# A minibinder against a Pseudovibrio DUF2780 domain-containing protein

The target is a DUF2780 domain-containing protein from Pseudovibrio.

Target sequence: MHYLIDRLTCKMDISQEQAEAAVGALLSYIAKQLNAAEMQRIFDRFPRAKDLVSQAESHETSGLLGGLASPMSSPEPLLAALSEMTSKGLSIEEIQEVARETVDFARERVGDHSVEELLEKVPGLRQII

Starting minibinder sequence: HSEEEEEEEEEEERREEAREFAAHHKRMIPEFKRLIKEIDESDLSEETKRKLKNEIRKLIMLARAMVRLANN

Predicted complex (target, then binder):
Amino acid sequence: MHYLIDRLTCKMDISQEQAEAAVGALLSYIAKQLNAAEMQRIFDRFPRAKDLVSQAESHETSGLLGGLASPMSSPEPLLAALSEMTSKGLSIEEIQEVARETVDFARERVGDHSVEELLEKVPGLRQII
Amino acid sequence: HSEEEEEEEEEEERREEAREFAAHHKRMIPEFKRLIKEIDESDLSEETKRKLKNEIRKLIMLARAMVRLANN
């Protein structure tokens, strides 16, 4: 994970804090789409991913959007993740590049088959990258 | 020919996923607009109304962006 963060800050004009927040928000969104066993396999393979998800979840706002949870009982977790990343200053294009680099990083470590399986299980991820 | 059929099926699956992604986000937009109207008509303070509506407008903008990505 530190290698991914370094790759992002070297390739993109974003800070380390922005890269960490964006990757954390993306991983938190992915984790919400997977069951516990699936997410545990990811954390076993990428132990530092757990830290980034924990950071992102500690920074999630429970404010105005949380107050709307009942009438928006279906706020899409993807839109929540996108809102968090844009609040940190990333454009949609930068968010797409973070997502592509994150998926490419995973493909390099676990191979095409595992990544394709992930893309099938996480709604919207294929559309963003 | 068998590889061509698999490739065509995969391409159609990708298009179906993109159409559903777009349709999902398109359906959210009128719901967000309805919520803005309900907030306007509520007993909330003007400051709270502005804050909530601004957050929902951001969600509408993001949903529209997702529709555009799916149609790309």
């Amino acid at each position: 994970m530190h290698y991914l963060i370094d790759r992002l800050t070297c390739k993109m004009d974003i800070s380390q804090e922005q890269a960490e927040a964006a990757v954390g928000a993306l991983l938190s969104y992915i984790a919400k789409q997977l069951n516990a066993a699936e997410m545990q396999r990811i954390f076993d393979r990428f132990p530092r991913a757990k830290d980034l998800v924990s950071q992102a979840e500690s920074h999630e706002t429970s404010g105005l959007l949380g107050g709307l949870a009942s009438p928006m009982s279906s706020p899409e977790p993807l839109l929540a993740a996108l809102s968090e990343m844009t609040s940190k200053g990333l454009s949609i294009e930068e968010i797409q590049e973070v997502a592509r680099e994150t998926v490419d990083f995973a493909r390099e470590r676990v191979g095409d088959h595992s990544v394709e399986e992930l893309l099938e299980k996480v709604p919207g991820l294929r559309q963003i990258i | 020919h068998s590889e061509e059929e698999e490739e065509e099926e995969e391409e159609e699956e990708r298009r179906e996923e993109a159409r559903e992604f777009a349709a999902h986000h398109k359906r959210m937009i009128p719901e967000f607009k309805r919520l803005i109207k309900e907030i306007d008509e509520s007993d909330l303070s003007e400051e709270t109304k502005r804050k909530l509506k601004n957050e929902i407008r951001k969600l509408i903008m993001l949903a529209r962006a997702m529709v555009r990505l799916a149609n790309n």

All structures and outcomes described here are computed predictions rather than measurements, and real binding may differ.

## The end of the second helix

The first candidate carries the binder replacement Leu69Ile and is computed to be about neutral relative to the starting design, which remains the baseline. Near the end of the second helix, leucine and isoleucine both rest against the target's Gln96. Elsewhere, binder Lys58 gains a hydrogen bond to target Ser87. The replacement moves a branch in the side chain while preserving its size and hydrophobicity, and in this setting neither that nor the added bond brings a net benefit.

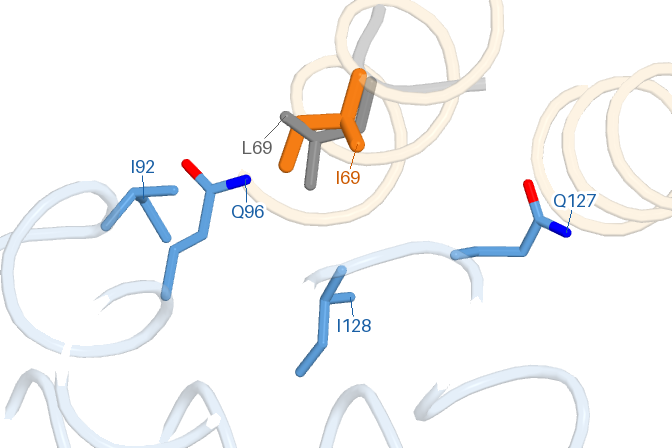
Leu69Ile, with the old side chain in gray, the new one in orange, and target Ile92, Gln96, Gln127 and Ile128 in blue. Throughout, dashed lines are the polar contacts of just the one model drawn; a bond that most other predictions lack is treated as absent in the text.

## The binding faces of the two helices

Met28His, in the first helix, is computed to be strongly unfavorable. The baseline methionine lies against the target's Glu76 and Leu79, whereas the histidine variant cannot be placed reliably on the target. A rigid, polar ring may be a poor substitute for a flexible, nonpolar chain on this surface, despite the acidic glutamate nearby.

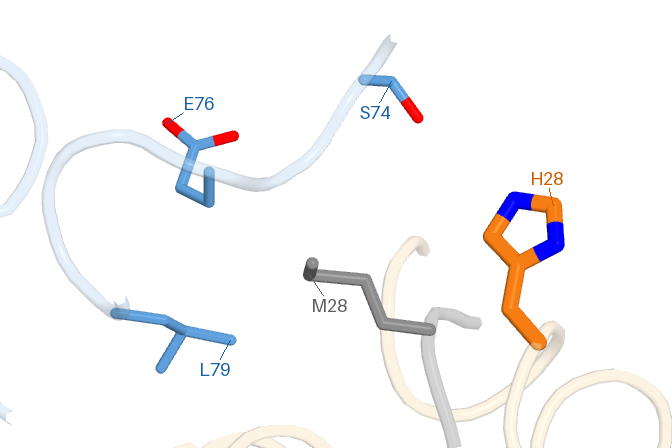
Met28His superimposed on the earlier design's pose, beside target Ser74, Glu76 and Leu79.

The next candidate combines Leu62Trp and Ala70Met in the second helix, and the computed effect is highly unfavorable. In the baseline, binder Leu62 fits against target Leu82 and Ser83, while binder Ala70 only grazes target Gln127. With both side chains enlarged, no dependable binding arrangement emerges. Crowding by the broad tryptophan ring is plausible, but the methionine could also contribute.

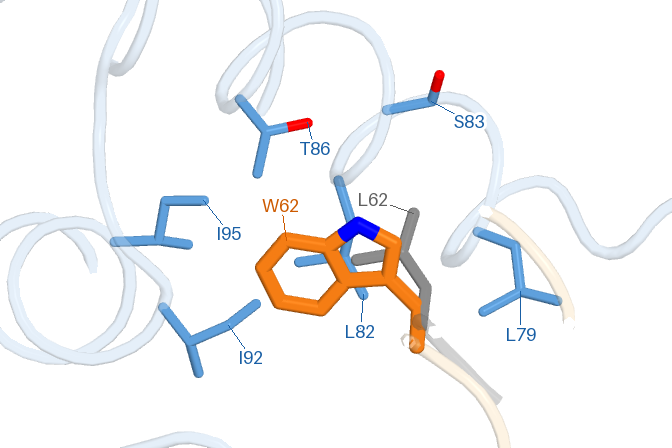
Leu62Trp overlaid on the earlier pose, with target residues including Leu79, Leu82, Ser83 and Ile92.

Phe21Leu together with Glu55Asp is also computed to be strongly unfavorable. On the binder's first helix, Phe21 covers target Leu78, Gly124 and Gln127; on its second, Glu55 leans on target Leu64. The variant's position on the target is uncertain. Both replacements shorten a side chain, removing an aromatic face in one case and a methylene group in the other, so either may leave its partners out of reach.

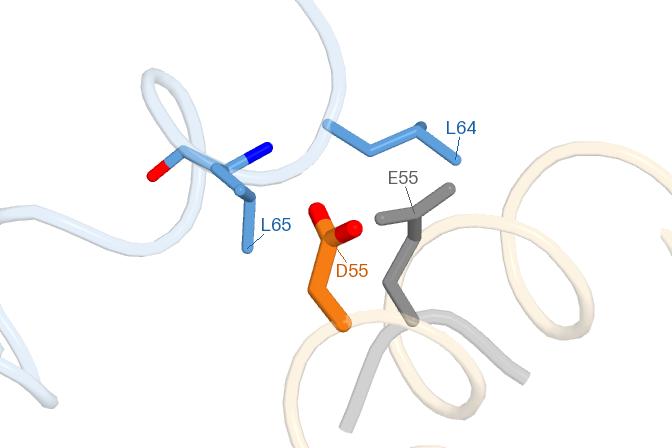
Glu55Asp mapped onto the earlier pose, next to target Leu64 and Leu65.

Pairing Met28Leu with Glu55Tyr is computed to be strongly favorable, and both replacements enter the baseline. Binder Leu28 keeps the methionine's contact with target Glu76 but gives up target Leu79. At binder position 55, packing shifts from target Leu64 with glutamate to target Ala69 with tyrosine. The gain comes despite the loss of a salt bridge between binder Arg14 and target Glu120. An aromatic ring probably suits this nonpolar stretch of the target better than a carboxylate, which is costly to remove from water, although the two replacements cannot be credited separately.

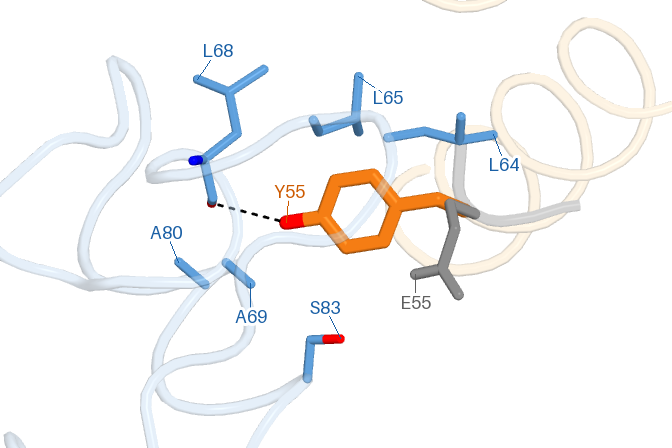
Glu55Tyr among target Leu64, Leu65, Leu68, Ala69, Ala80 and Ser83.

## Position 69, beside the target's Gln96

Applied to the new baseline, Leu69Ile is computed to be favorable and is carried forward. Here binder Leu69 touches target Gln96 and Ile128, and the isoleucine retains only Gln96. Binder Lys51 also loses its contact with target Leu64. These losses do not account for the improvement. The same replacement is neutral in the starting design, so its predicted value depends on the rest of the binder.

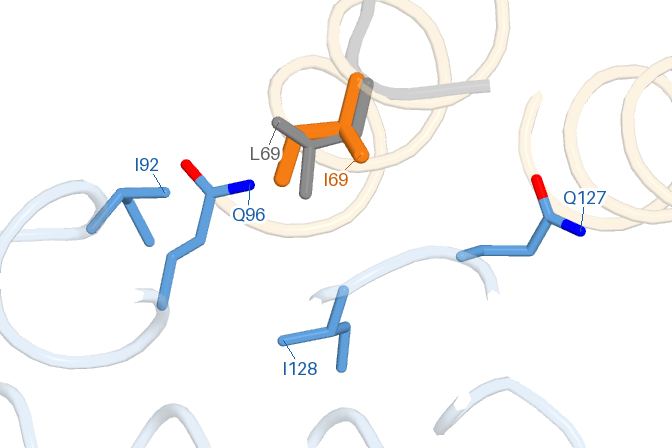
Leu69Ile shown with target Ile92, Gln96, Gln127 and Ile128.

## The first helix and the target's C-terminal region

Two conservative replacements in the first helix, Arg14Lys and Phe21Tyr, are together computed to be highly unfavorable. In the baseline, binder Arg14 lies against target Arg126 despite their like charges, and binder Phe21 sits on target Leu78, Gly124 and Gln127. The candidate has no well-defined placement. Tyrosine adds a hydroxyl that may lack room or a hydrogen-bond partner, while lysine lacks the flat guanidinium group that lets arginines stack. Either difference could matter.

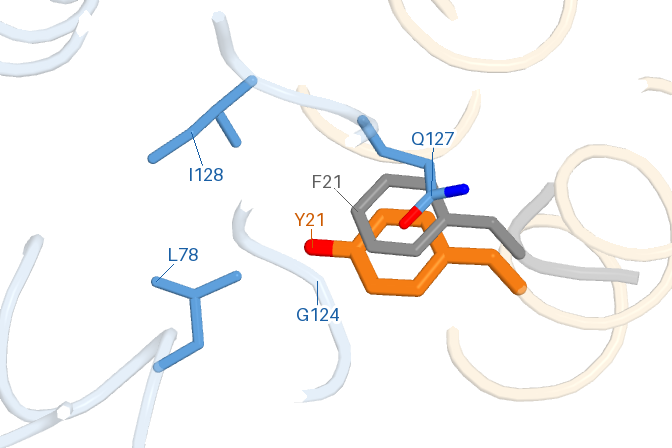
Phe21Tyr beside target Leu78, Gly124, Gln127 and Ile128.

Arg34Ala is computed to be essentially neutral, and the baseline keeps its arginine. Neither side chain at this first-helix position makes a persistent contact with the target, which probably explains why removing a long, charged group matters so little.

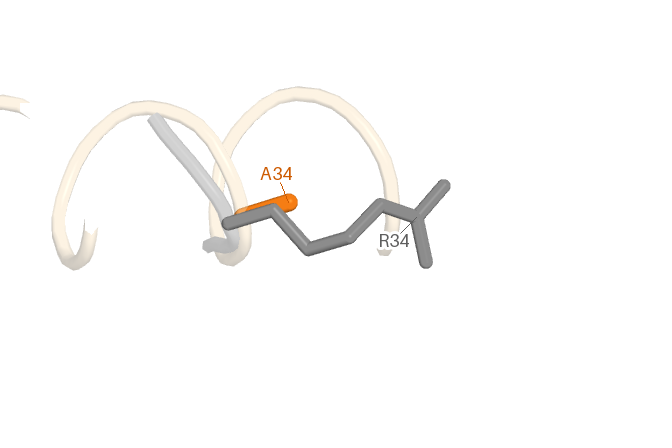
Arg34Ala, with no target residue near enough to be drawn.

For Glu17Tyr with Ala70Phe, the computed result is strongly unfavorable. Binder Glu17, in the first helix, forms a salt bridge with target Arg126; the tyrosine gives this up and rests on target Gln127. Where binder Ala70 scarcely reaches that glutamine, Phe70 spreads over target Leu78, Gly124 and Gln127, the patch already used by binder Phe21. In turn, Phe21 loses target Gln127 and picks up target Pro123. The penalty may reflect the missing charge pair, competition between the rings, or both. Added packing does not necessarily improve a design.

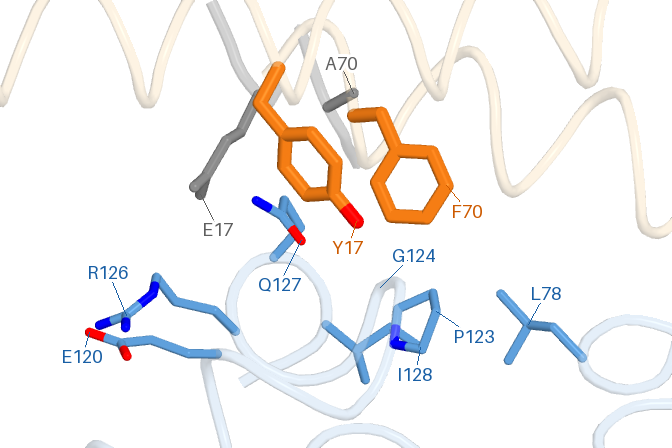
Ala70Phe and Glu17Tyr with target residues including Leu78, Pro123, Gly124, Arg126 and Gln127.

## Around the target's Leu78, Leu79 and Leu82

The single replacement Leu59Ser, in the second helix, is computed to be strongly unfavorable. Binder Leu59 nestles against target Leu79, which the serine hardly reaches, and binder Ala65 loses its contact with target Ile92 as well. A small polar group probably leaves the target's leucine poorly covered, and the more distant loss suggests that position 59 helps seat the helix.

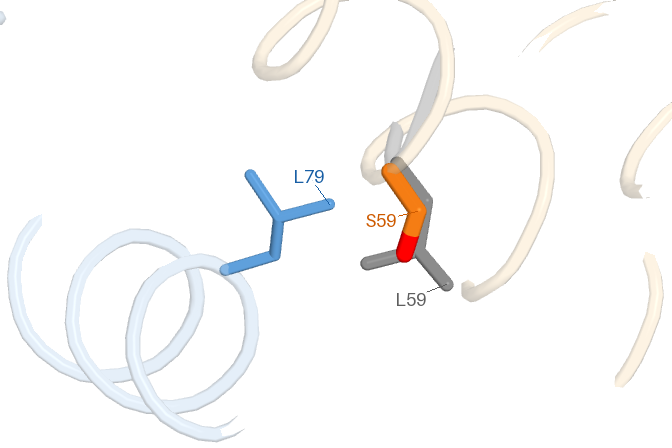
Leu59Ser next to target Leu79.

A candidate bearing Glu17Tyr and Phe32Trp is computed to be highly unfavorable. In the baseline's first helix, Glu17 pairs with target Arg126 and Phe32 meets target Leu79. No reliable complex is predicted for the variant. Tyrosine cannot preserve the salt bridge, and tryptophan may be too bulky for the phenylalanine's place. Both candidates containing Glu17Tyr fare poorly, which casts suspicion on that replacement without isolating it.

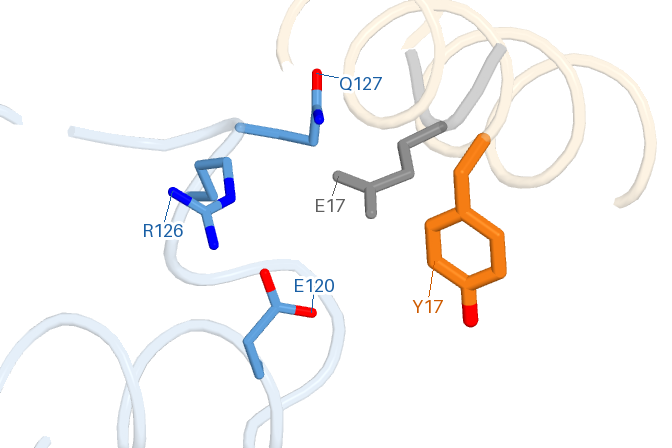
Glu17Tyr superimposed on the earlier pose, near target Glu120, Arg126 and Gln127.

Phe21Thr and Met66Ile, one on each helix, give a strongly unfavorable computed outcome. The baseline has Phe21 on target Leu78, Gly124 and Gln127, and Met66 on target Leu82, but the variant's docking is too uncertain to assign contacts. Threonine and isoleucine both branch close to the backbone and reach less far than the residues they replace, so they may fail to span the gap to the target.

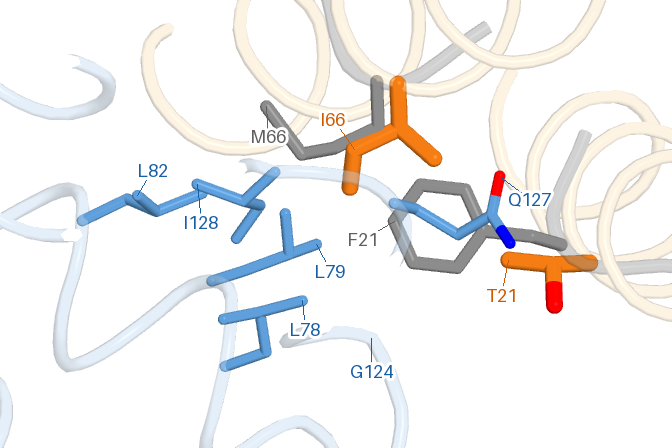
Phe21Thr and Met66Ile overlaid on the earlier pose, with target Leu78, Leu79, Leu82, Gly124, Gln127 and Ile128.

On its own, Leu59Tyr is computed to be highly unfavorable. The leucine's packing against target Leu79 gives way to a complex with no trustworthy arrangement. Taken with the serine result, this suggests that binder position 59 needs a nonpolar side chain of moderate size: serine may underfill the space, tyrosine may overfill it, and each brings a hydroxyl to a hydrophobic surface.

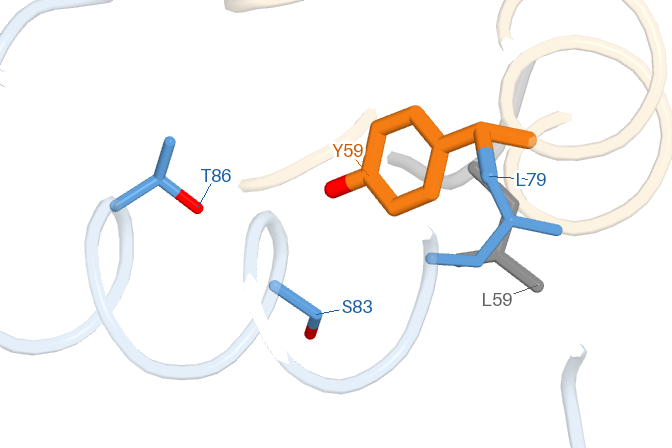
Leu59Tyr beside target Leu79, Ser83 and Thr86.

Combining Ala18Leu with Leu62Asp is computed to be strongly unfavorable. Binder Ala18, in the first helix, only brushes target Gln127, while binder Leu62 sits on target Leu82 and Ser83. The candidate finds no convincing position on the target. Burying a negative charge against a leucine is a likely cost, though extra bulk at position 18 may also interfere.

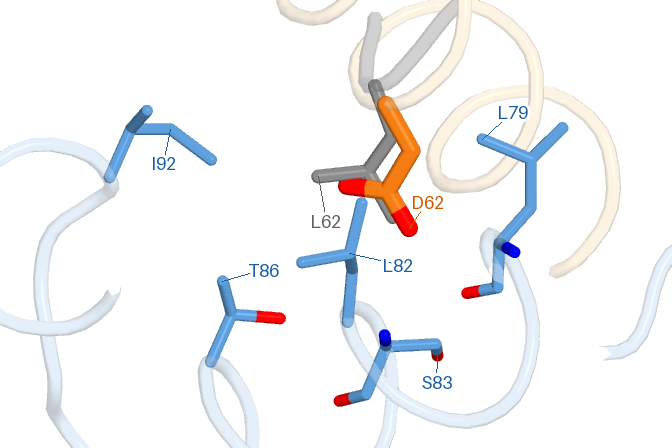
Leu62Asp mapped onto the earlier pose, among target Leu79, Leu82, Ser83, Thr86 and Ile92.

With Phe21Asn and Leu28Met, the computed effect is again highly unfavorable. The baseline contacts, binder Phe21 with the patch around target Leu78 and binder Leu28 with target Glu76, cannot be followed into the variant because its placement is unreliable. Methionine at position 28 is compatible with a defined interface in the starting design, so the small, polar asparagine is the likelier cause. The reversion may still carry a cost of its own.

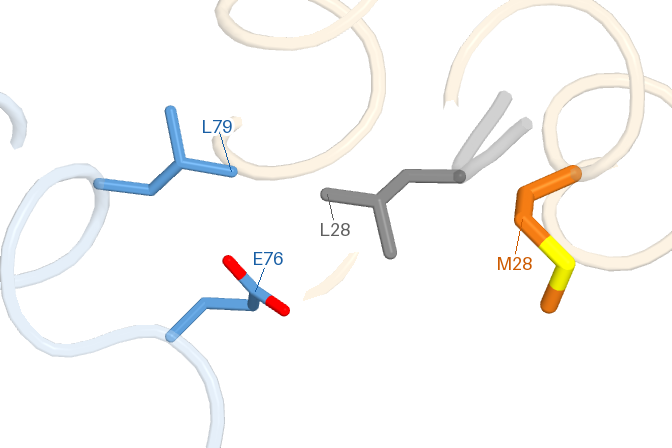
Leu28Met superimposed on the earlier pose, beside target Glu76 and Leu79.

## The target loop at Leu65

Lys51Asp and Leu52Tyr, neighbors in the second helix, are jointly computed to be favorable and join the baseline. Both original side chains touch target Leu65. Afterward, binder Tyr52 maintains that contact while Asp51 largely withdraws, and binder Tyr55 regains a contact with target Ala69 that is missing from the preceding baseline. The two tyrosines may offer this loop a broader nonpolar surface to rest on, but the charge reversal at position 51 could also contribute.

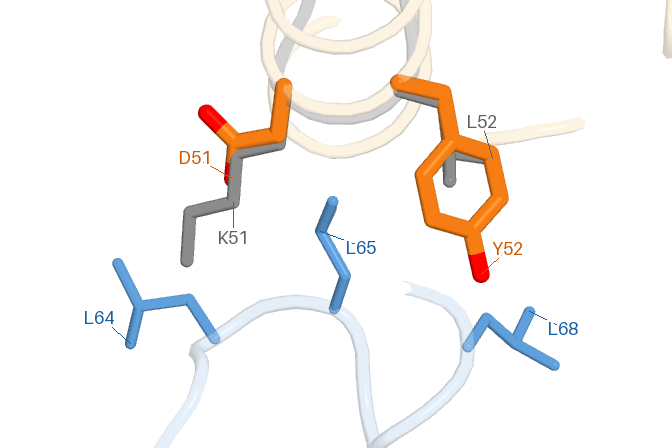
Leu52Tyr and Lys51Asp with target Leu64, Leu65 and Leu68.

## Binder positions 21 and 63

Phe21Met with Ala63Arg is computed to be strongly unfavorable. In the baseline, Phe21 still lies on target Leu78, Gly124 and Gln127, and Ala63, in the binder's second helix, makes only glancing contact with target Leu79. The variant's binding geometry is unresolved. Methionine is hydrophobic but lacks the ring's flat, rigid face, and arginine brings bulk and charge close to a nonpolar surface. Either could disrupt the fit.

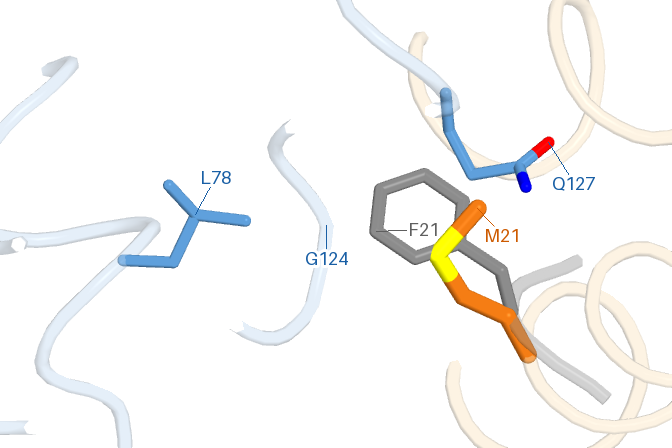
Phe21Met overlaid on the earlier pose, next to target Leu78, Gly124 and Gln127.

## The interface as a whole

The best design carries Met28Leu, Lys51Asp, Leu52Tyr, Glu55Tyr and Leu69Ile. Together these are computed to be strongly favorable relative to the start, and the interface is predicted with confidence.

Final minibinder sequence: HSEEEEEEEEEEERREEAREFAAHHKRLIPEFKRLIKEIDESDLSEETKRDYKNYIRKLIMLARAMVRIANN

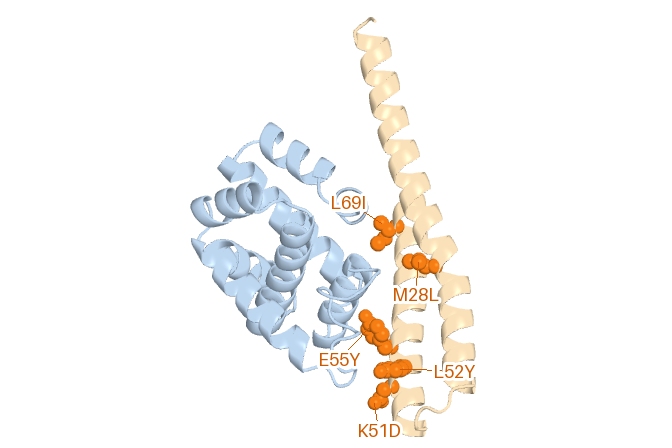
The whole final complex, with the target in pale blue, the binder in pale orange and the side chains that differ from the start as orange spheres.

The predictions favor a closely fitted hydrophobic surface over the target's Leu78, Leu79 and Leu82. The clearest case is leucine at binder position 59, where both serine and tyrosine are costly on their own. Phenylalanine at 21 and leucine at 62 also appear important, as every candidate altering them fares much worse, though always with a second replacement present. Binder His25, Phe32 and Met66 complete this surface, and position 28 accommodates leucine or methionine but not histidine.

Toward the edges, the favored binder has tyrosines at 52 and 55 against the target loop bearing Leu65 and Ala69, an accompanying aspartate at 51, and isoleucine at 69 against target Gln96. It retains the salt bridge from Glu17 to target Arg126, along with hydrogen bonds from His24 to target Glu76 and from Lys58 to target Thr86, Ser87 and the backbone of Ser83, although the individual worth of these polar contacts is untested.

The predictions argue against adding polar or charged groups to the hydrophobic center or greatly changing the size of its side chains. On the weaker evidence of paired replacements, they also favor keeping binder positions 18, 63 and 70 small.